The surface that the binder covers on its target, a bacterial DUF5615 domain-containing protein, is formed by a helix, neighbouring strands and the loops around them. It combines exposed hydrophobic side chains with charged and polar ones. The binder is a 65-residue minibinder with two helices.

Target sequence: MLQLLLDEHISPDVAKGLRRRDEPLTVYAMTEWQDGNFLGRDDAACLTEAAARKLTLVTYDRRTIPPLLKTWAESGLSHTGVIFIDDKTIAPSDIGGLVVALARLAKDARHWNWTDRICFLTR

Starting binder sequence: QIPSTEDAAWALAETFEQFWETYEEEEEDDEDAEEFLADMMELLYAQFLILVRRLRAAEEEEEEQ

Here is the predicted structure of the unmutated complex.
Amino acid sequence: MLQLLLDEHISPDVAKGLRRRDEPLTVYAMTEWQDGNFLGRDDAACLTEAAARKLTLVTYDRRTIPPLLKTWAESGLSHTGVIFIDDKTIAPSDIGGLVVALARLAKDARHWNWTDRICFLTR
Amino acid sequence: QIPSTEDAAWALAETFEQFWETYEEEEEDDEDAEEFLADMMELLYAQFLILVRRLRAAEEEEEEQ
């Protein structure tokens, strides 16, 4: 079952919107996590924590996450999925667009195995 | 849960399509596009390794019958 961890660049209002839908998702926002103590950790720590909790990371960061995923693959480490977003496709300020797109993906991917899976979010 | 070979193949295909779309739109002097393409190459390699491991695991299962 898809469970999301929204990175620090994604408004917690997206998590609230996803939880309020008819088919709510289990979603965590890093900005709300542990009173903000989780913020400021490097990307490797975030990826490790997401994998340990079986959460799929949702991120706009297409520069630092890809090298980590390569290193993990070379080392035989598994993650529980990453969803990349392009800000030209859905701006971070487009709360409603993010909620709709993520909910649609969760519905379409409800039978997917998210282990080592990556996906590029579309409208 | 262990991803199927099909799941790994689709993930690789999606990654390649994103890379190709960016490559087609790249202007020669766009440094940001070049950095993005380099990062996409790292994703492609990661997905390739995952697919290869799935193919090898599938071969081992057939041999164990």

All structures and binding changes described here are computed from modelled interfaces, and none is measured.

At the start, the binder's first helix lies against target Arg117, Ile118 and Phe120, while its second runs from target Arg62 and Arg63 along the helix bearing Pro66, Leu69, Lys70 and Ala73. The binder's N-terminus meets target Asn113 and Thr115. Each step edits the best design so far, called the parent sequence, and is compared with it.

The first step, Ala11Met/Glu35Ala/Glu42Arg/Arg53Tyr, is predicted to reduce affinity. In the parent sequence, Ala11 grazes target Arg117 and Ile118, Glu35 forms a salt bridge with target Arg63, Glu42 rests against target Pro67 and Lys70, and Arg53 hydrogen-bonds to the backbone of target Ala73. The variant cannot be placed reliably on the target. Losing acidic groups beside basic target residues may contribute, but the four edits cannot be separated, and all are discarded.

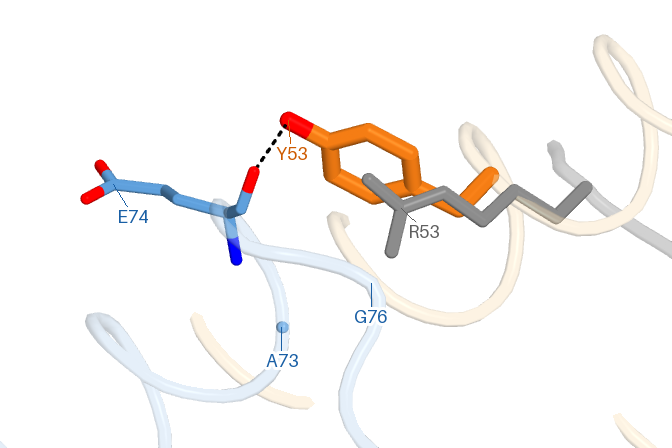
Binder edit Arg53Tyr beside target Ala73, Glu74 and Gly76, with the old side chain in gray, the new one in orange and target residues in blue. In every panel, a dashed line is a polar contact in that particular model; the text counts only contacts that most of the models share.

In predicted binding, the Ala8Gln variant is improved, and it becomes the parent sequence. Neither side chain at this first-helix position holds a lasting contact with the target, but the binder shifts. Its Thr15 and Gln18 gain hydrogen bonds to the backbone of target Ile118 and Phe120, respectively, and its Pro3 meets target Asn113. Meanwhile binder Asp39 leaves target Arg63 and Pro66, and binder Leu43 also leaves that proline. The benefit is probably indirect, perhaps from satisfying backbone groups along the target strand.

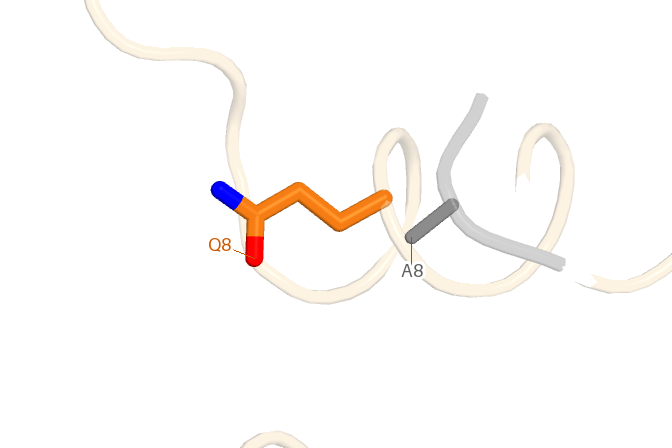
Binder edit Ala8Gln, with no target residue near enough to draw.

The model places Glu26Val above the parent sequence, and the edit is kept. The glutamate, in the loop between the binder's helices, lies close to target Asp86, whereas the valine makes no persistent contact. Relief of repulsion between two negative charges is the likely explanation. Binder Gln1 also regains a backbone hydrogen bond to target Thr115.

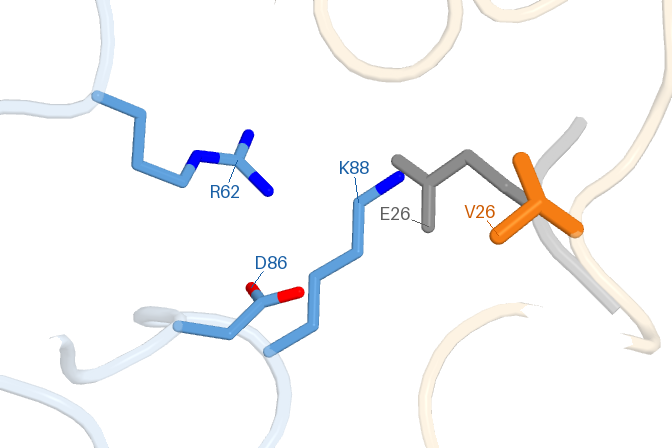
Binder edit Glu26Val with target Arg62, Asp86 and Lys88.

On computed evidence, Glu14Gly/Asp32Asn/Met40Ser seems to hurt binding severely, and it is dropped. Beforehand, binder Glu14 and Asp32 form salt bridges with target Arg117 and Arg63, respectively, and binder Met40 nestles against target Pro66, Phe84 and Phe120. Afterwards there is no dependable model of the complex. The lost charges, a helix-weakening glycine and a small polar serine facing hydrophobic surface could each contribute.

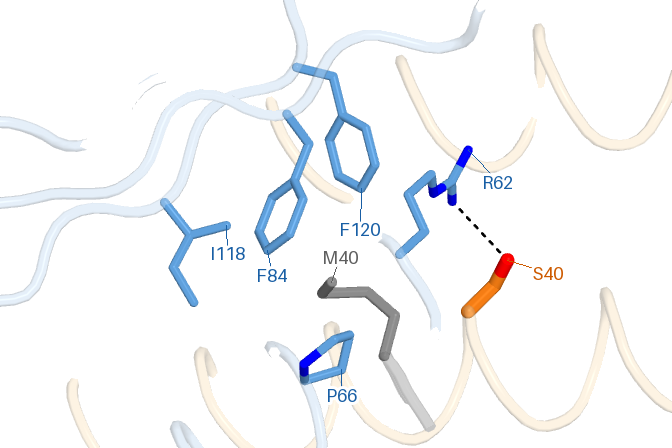
Binder edit Met40Ser with target Arg62, Pro66, Phe84, Ile118 and Phe120.

With Glu60Ala in place, predicted binding falls sharply. Binder Glu60 lies late in the second helix with no regular target partner, and the variant's position on the target is uncertain. The contacts do not explain this loss, and the glutamate stays.

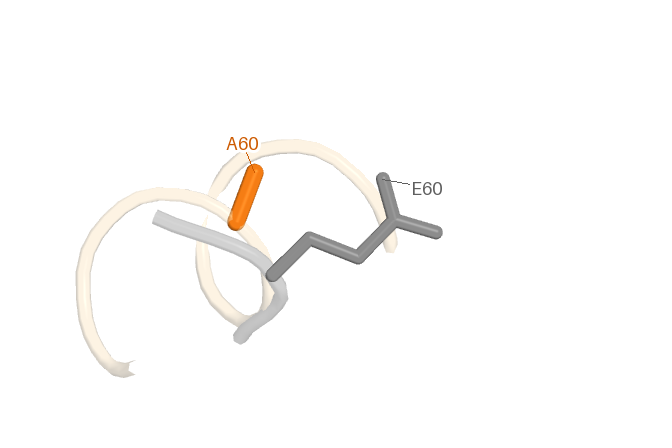
Binder edit Glu60Ala, with the variant laid onto the earlier design's pose and no target residue near enough to draw.

The combination Thr15Ala/Phe19Leu/Thr22Leu is predicted to enhance affinity and is carried forward. All three sites lie in the binder's first helix. Its Thr15 packs against target Ile118 and hydrogen-bonds to that residue's backbone, while Ala15 only skims target Ile118 and Phe120. Binder Leu19 preserves the phenylalanine's contact with target Phe120, and binder Leu22 settles against this ring, which the threonine scarcely reaches. Two leucines on an aromatic surface may outweigh both the lost hydrogen bond and the departure of binder Tyr23 from the same ring, although no single edit can be credited.

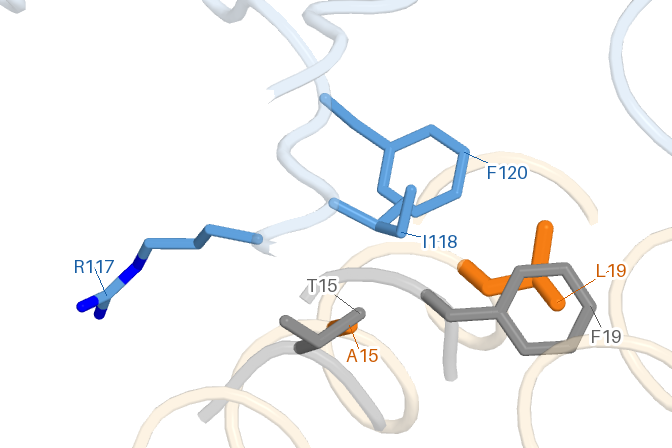
Binder edits Thr15Ala/Phe19Leu with target Arg117, Ile118 and Phe120.

In modelled binding, the Gln1Asp/Glu14Gln/Phe36Tyr variant is impaired, so the parent sequence stands. Binder Asp1 keeps the backbone hydrogen bonds to target Asn113 and Thr115. Binder Gln14 trades the salt bridge with target Arg117 for a hydrogen bond and also touches target Trp112. Binder Phe36 contacts target Arg62, Pro66, Phe84 and Phe120, but tyrosine loses both phenylalanines. A hydroxyl may suit this hydrophobic patch poorly, though the missing salt bridge could also be responsible.

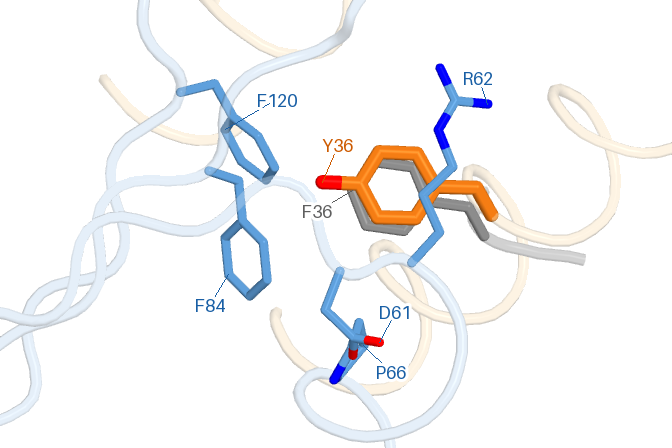
Binder edit Phe36Tyr with target Asp61, Arg62, Pro66, Phe84 and Phe120.

The calculation ranks Ser4Val below the parent sequence, and serine is retained. Neither residue engages the target consistently, but the surrounding N-terminal loop loosens: binder Gln1 loses its backbone hydrogen bonds to target Asn113 and Thr115, and binder Pro3 leaves target Asn113. Valine may alter the loop's preferred shape, at a cost that a new contact between binder Met40 and target Ile118 apparently does not repay.

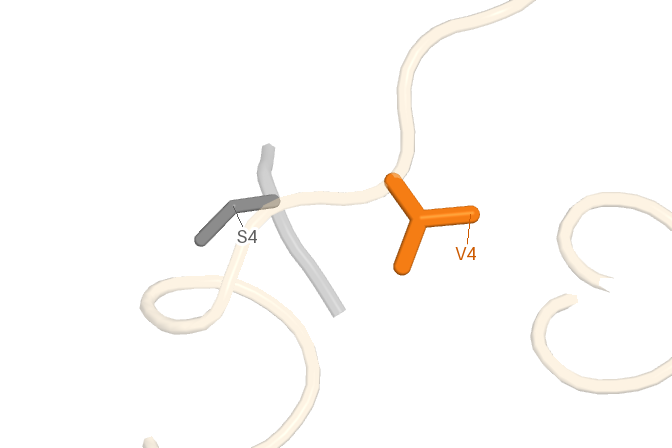
Binder edit Ser4Val, with no target residue within drawing distance.

In the model, Gln1Ser/Pro3Gln/Gln47Glu/Phe48Tyr appears to hurt binding, and it is set aside. Binder positions 1 and 3 both release target Asn113 and Thr115, and binder Glu47 lacks the hydrogen bond that glutamine makes to the backbone of target Asp116. Unlike glutamine, a charged glutamate cannot donate a hydrogen bond. Binder Tyr48 does bond to target Glu74, where phenylalanine has no stable partner, but the binder now sits differently and the cause cannot be assigned to one edit.

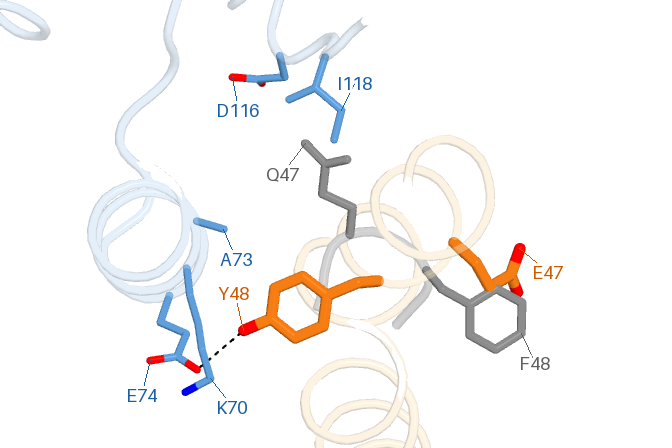
Binder edits Gln47Glu/Phe48Tyr with target Lys70, Ala73, Glu74, Asp116 and Ile118.

With Glu42Thr in place, expected binding drops steeply, and the edit is rejected. Binder Glu42, in the second helix, by now both lies against target Lys70 and forms a salt bridge with it. Threonine keeps the packing without the charge pair, and binder Ile50 loses touch with target Ala73. This isolated edit suggests that matching the lysine's charge matters well beyond simply touching it.

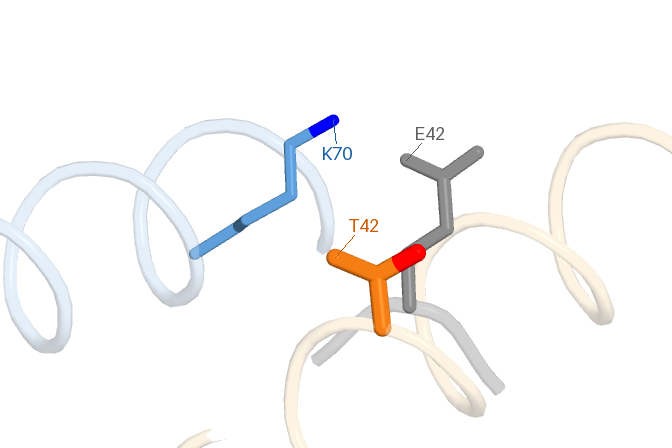
Binder edit Glu42Thr with target Lys70.

The edit Leu43Glu is predicted to reduce affinity greatly and is not kept. Binder Leu43 sits against target Leu69, Lys70 and Ile118, spanning helix and strand. Glutamate holds no lasting contact, and the binder adopts another pose, probably because burying a carboxylate against these aliphatic groups is costly.

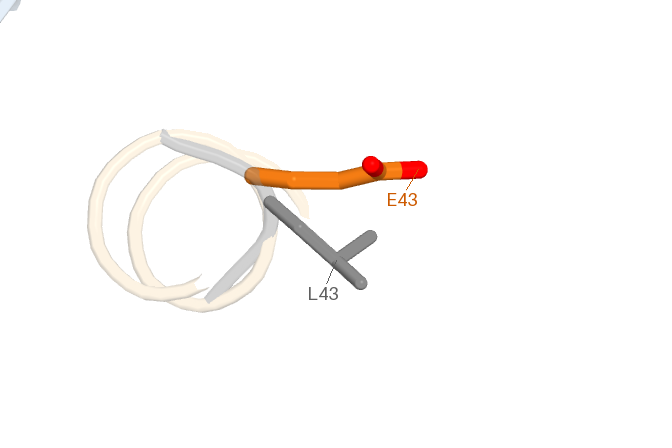
Binder edit Leu43Glu, with the old binder laid onto the new pose and no target residue near enough to draw.

Computed binding is impaired in the Leu19Asp variant, so leucine remains. Aspartate still touches target Phe120, but a short, charged side chain is presumably a poorer partner for the ring. Elsewhere, binder Met40 gains contact with target Ile118, while binder Glu42 loses its packing against target Lys70.

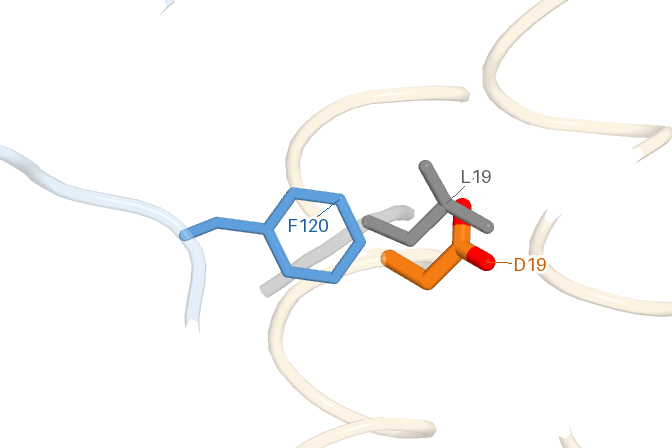
Binder edit Leu19Asp with target Phe120.

The prediction puts Leu22Ala/Asp32Glu/Leu44Val/Ala46Gln far below the parent sequence, which is retained. The binder docks differently, with its position 22 losing target Phe120, position 32 its salt bridge to target Arg63, and position 44 its faint contact with target Ile118. Binder Ala46 brushes target Lys70 and Glu74, whereas Gln46 hydrogen-bonds to the backbone of target Asp116. Reduced hydrophobic packing or added bulk facing the target helix might drive the rearrangement, but the effects are confounded.

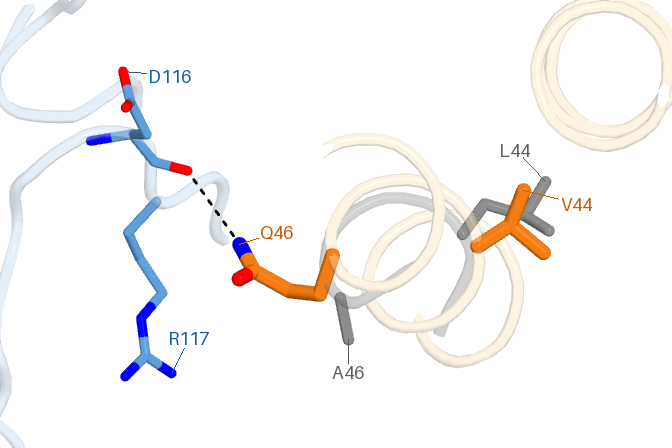
Binder edits Leu44Val/Ala46Gln with target Asp116 and Arg117, the old binder laid onto the new pose.

By calculation, Leu19Met seems neutral for binding, and the parent sequence is unchanged. Methionine rests against target Phe120 as leucine does. Taken with the aspartate result, this suggests that hydrophobic character matters more at binder position 19 than exact shape.

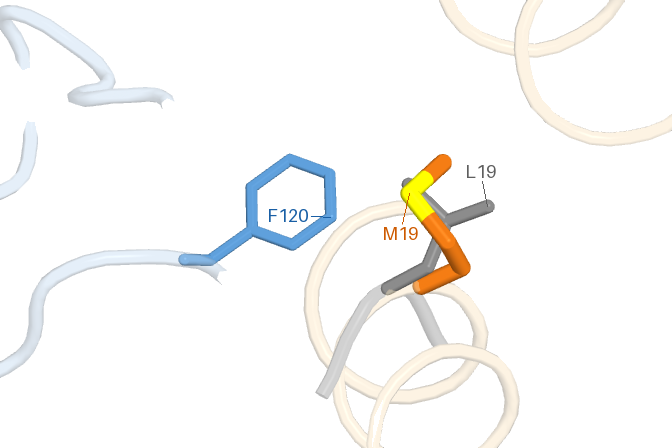
Binder edit Leu19Met with target Phe120.

With Leu44Ile in place, modelled binding falls, and the edit is discarded. The leucine's light contact with target Ile118 disappears, binder Met40 reaches that residue, and binder Asp32 loses its salt bridge to target Arg63. Branching close to the backbone may disturb how the second helix sits, which would also fit the earlier variant carrying valine here.

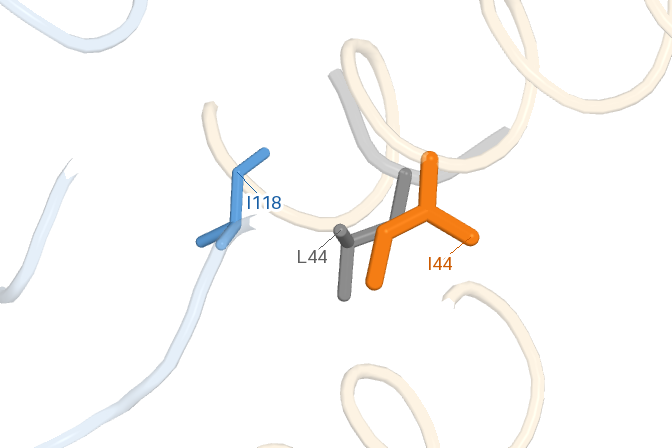
Binder edit Leu44Ile with target Ile118.

The combination Glu24Gly/Glu27Asp/Leu49Gln/Glu62Leu is predicted to enhance affinity and becomes the parent sequence. Binder positions 24 and 27 lie in the connecting loop, and 49 and 62 in the second helix. None has a sustained target contact immediately before or after this step, so the contacts leave the gain unexplained.

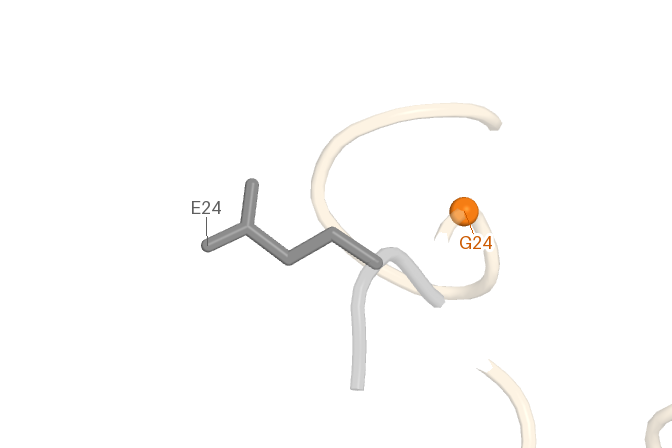
Binder edit Glu24Gly, with no target residue close enough to draw.

The best design overall carries Ala8Gln/Thr15Ala/Phe19Leu/Thr22Leu/Glu24Gly/Glu26Val/Glu27Asp/Leu49Gln/Glu62Leu. It is predicted to bind far better than the starting design, and its interface is modelled with confidence.

Final binder sequence: QIPSTEDQAWALAEAFEQLWELYGEVDEDDEDAEEFLADMMELLYAQFQILVRRLRAAEEELEEQ

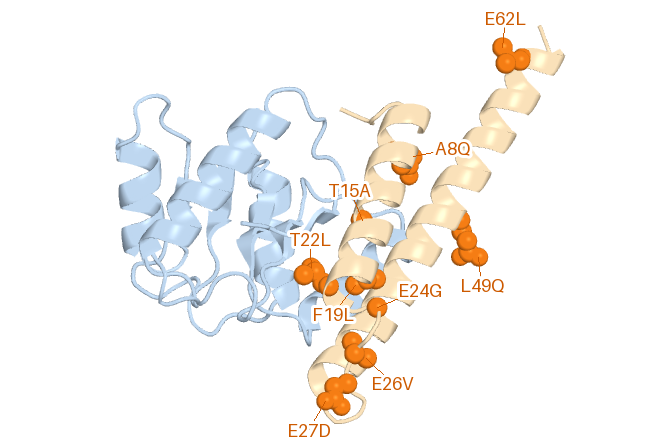
The whole final complex, with the target in pale blue, the binder in pale orange and side chains that differ from the start as orange spheres.

The predictions favor a binder that covers this target's hydrophobic centre with nonpolar side chains. Binder Phe36 and Met40 cover target Pro66 and Phe84, binder Leu43 spans target Leu69 and Ile118, and binder Leu19, Leu22 and Phe36 gather around target Phe120. Single edits support leucine at binder position 43 and leucine or methionine at 19, while the evidence for 22, 36 and 40 comes from combined edits.

Around this centre, the predictions favor acidic side chains facing basic ones, most clearly binder Glu42 with target Lys70. Binder Asp32 and Asp30 likewise pair with target Arg63 and Lys88. Hydrogen bonds complete the modelled interface, from binder Gln18 and Gln47 to the target backbone, from binder Tyr23 to target Arg62 and Asp86, and from the binder's N-terminal backbone to target Asn113 and Thr115.

The predictions disfavor charged groups on the hydrophobic centre, an acidic side chain beside target Asp86, and β-branched replacements at binder positions 4 and 44. They also favor Gln8 and Glu60 in the binder, although neither steadily touches the target, so a position outside the interface cannot be assumed free to change.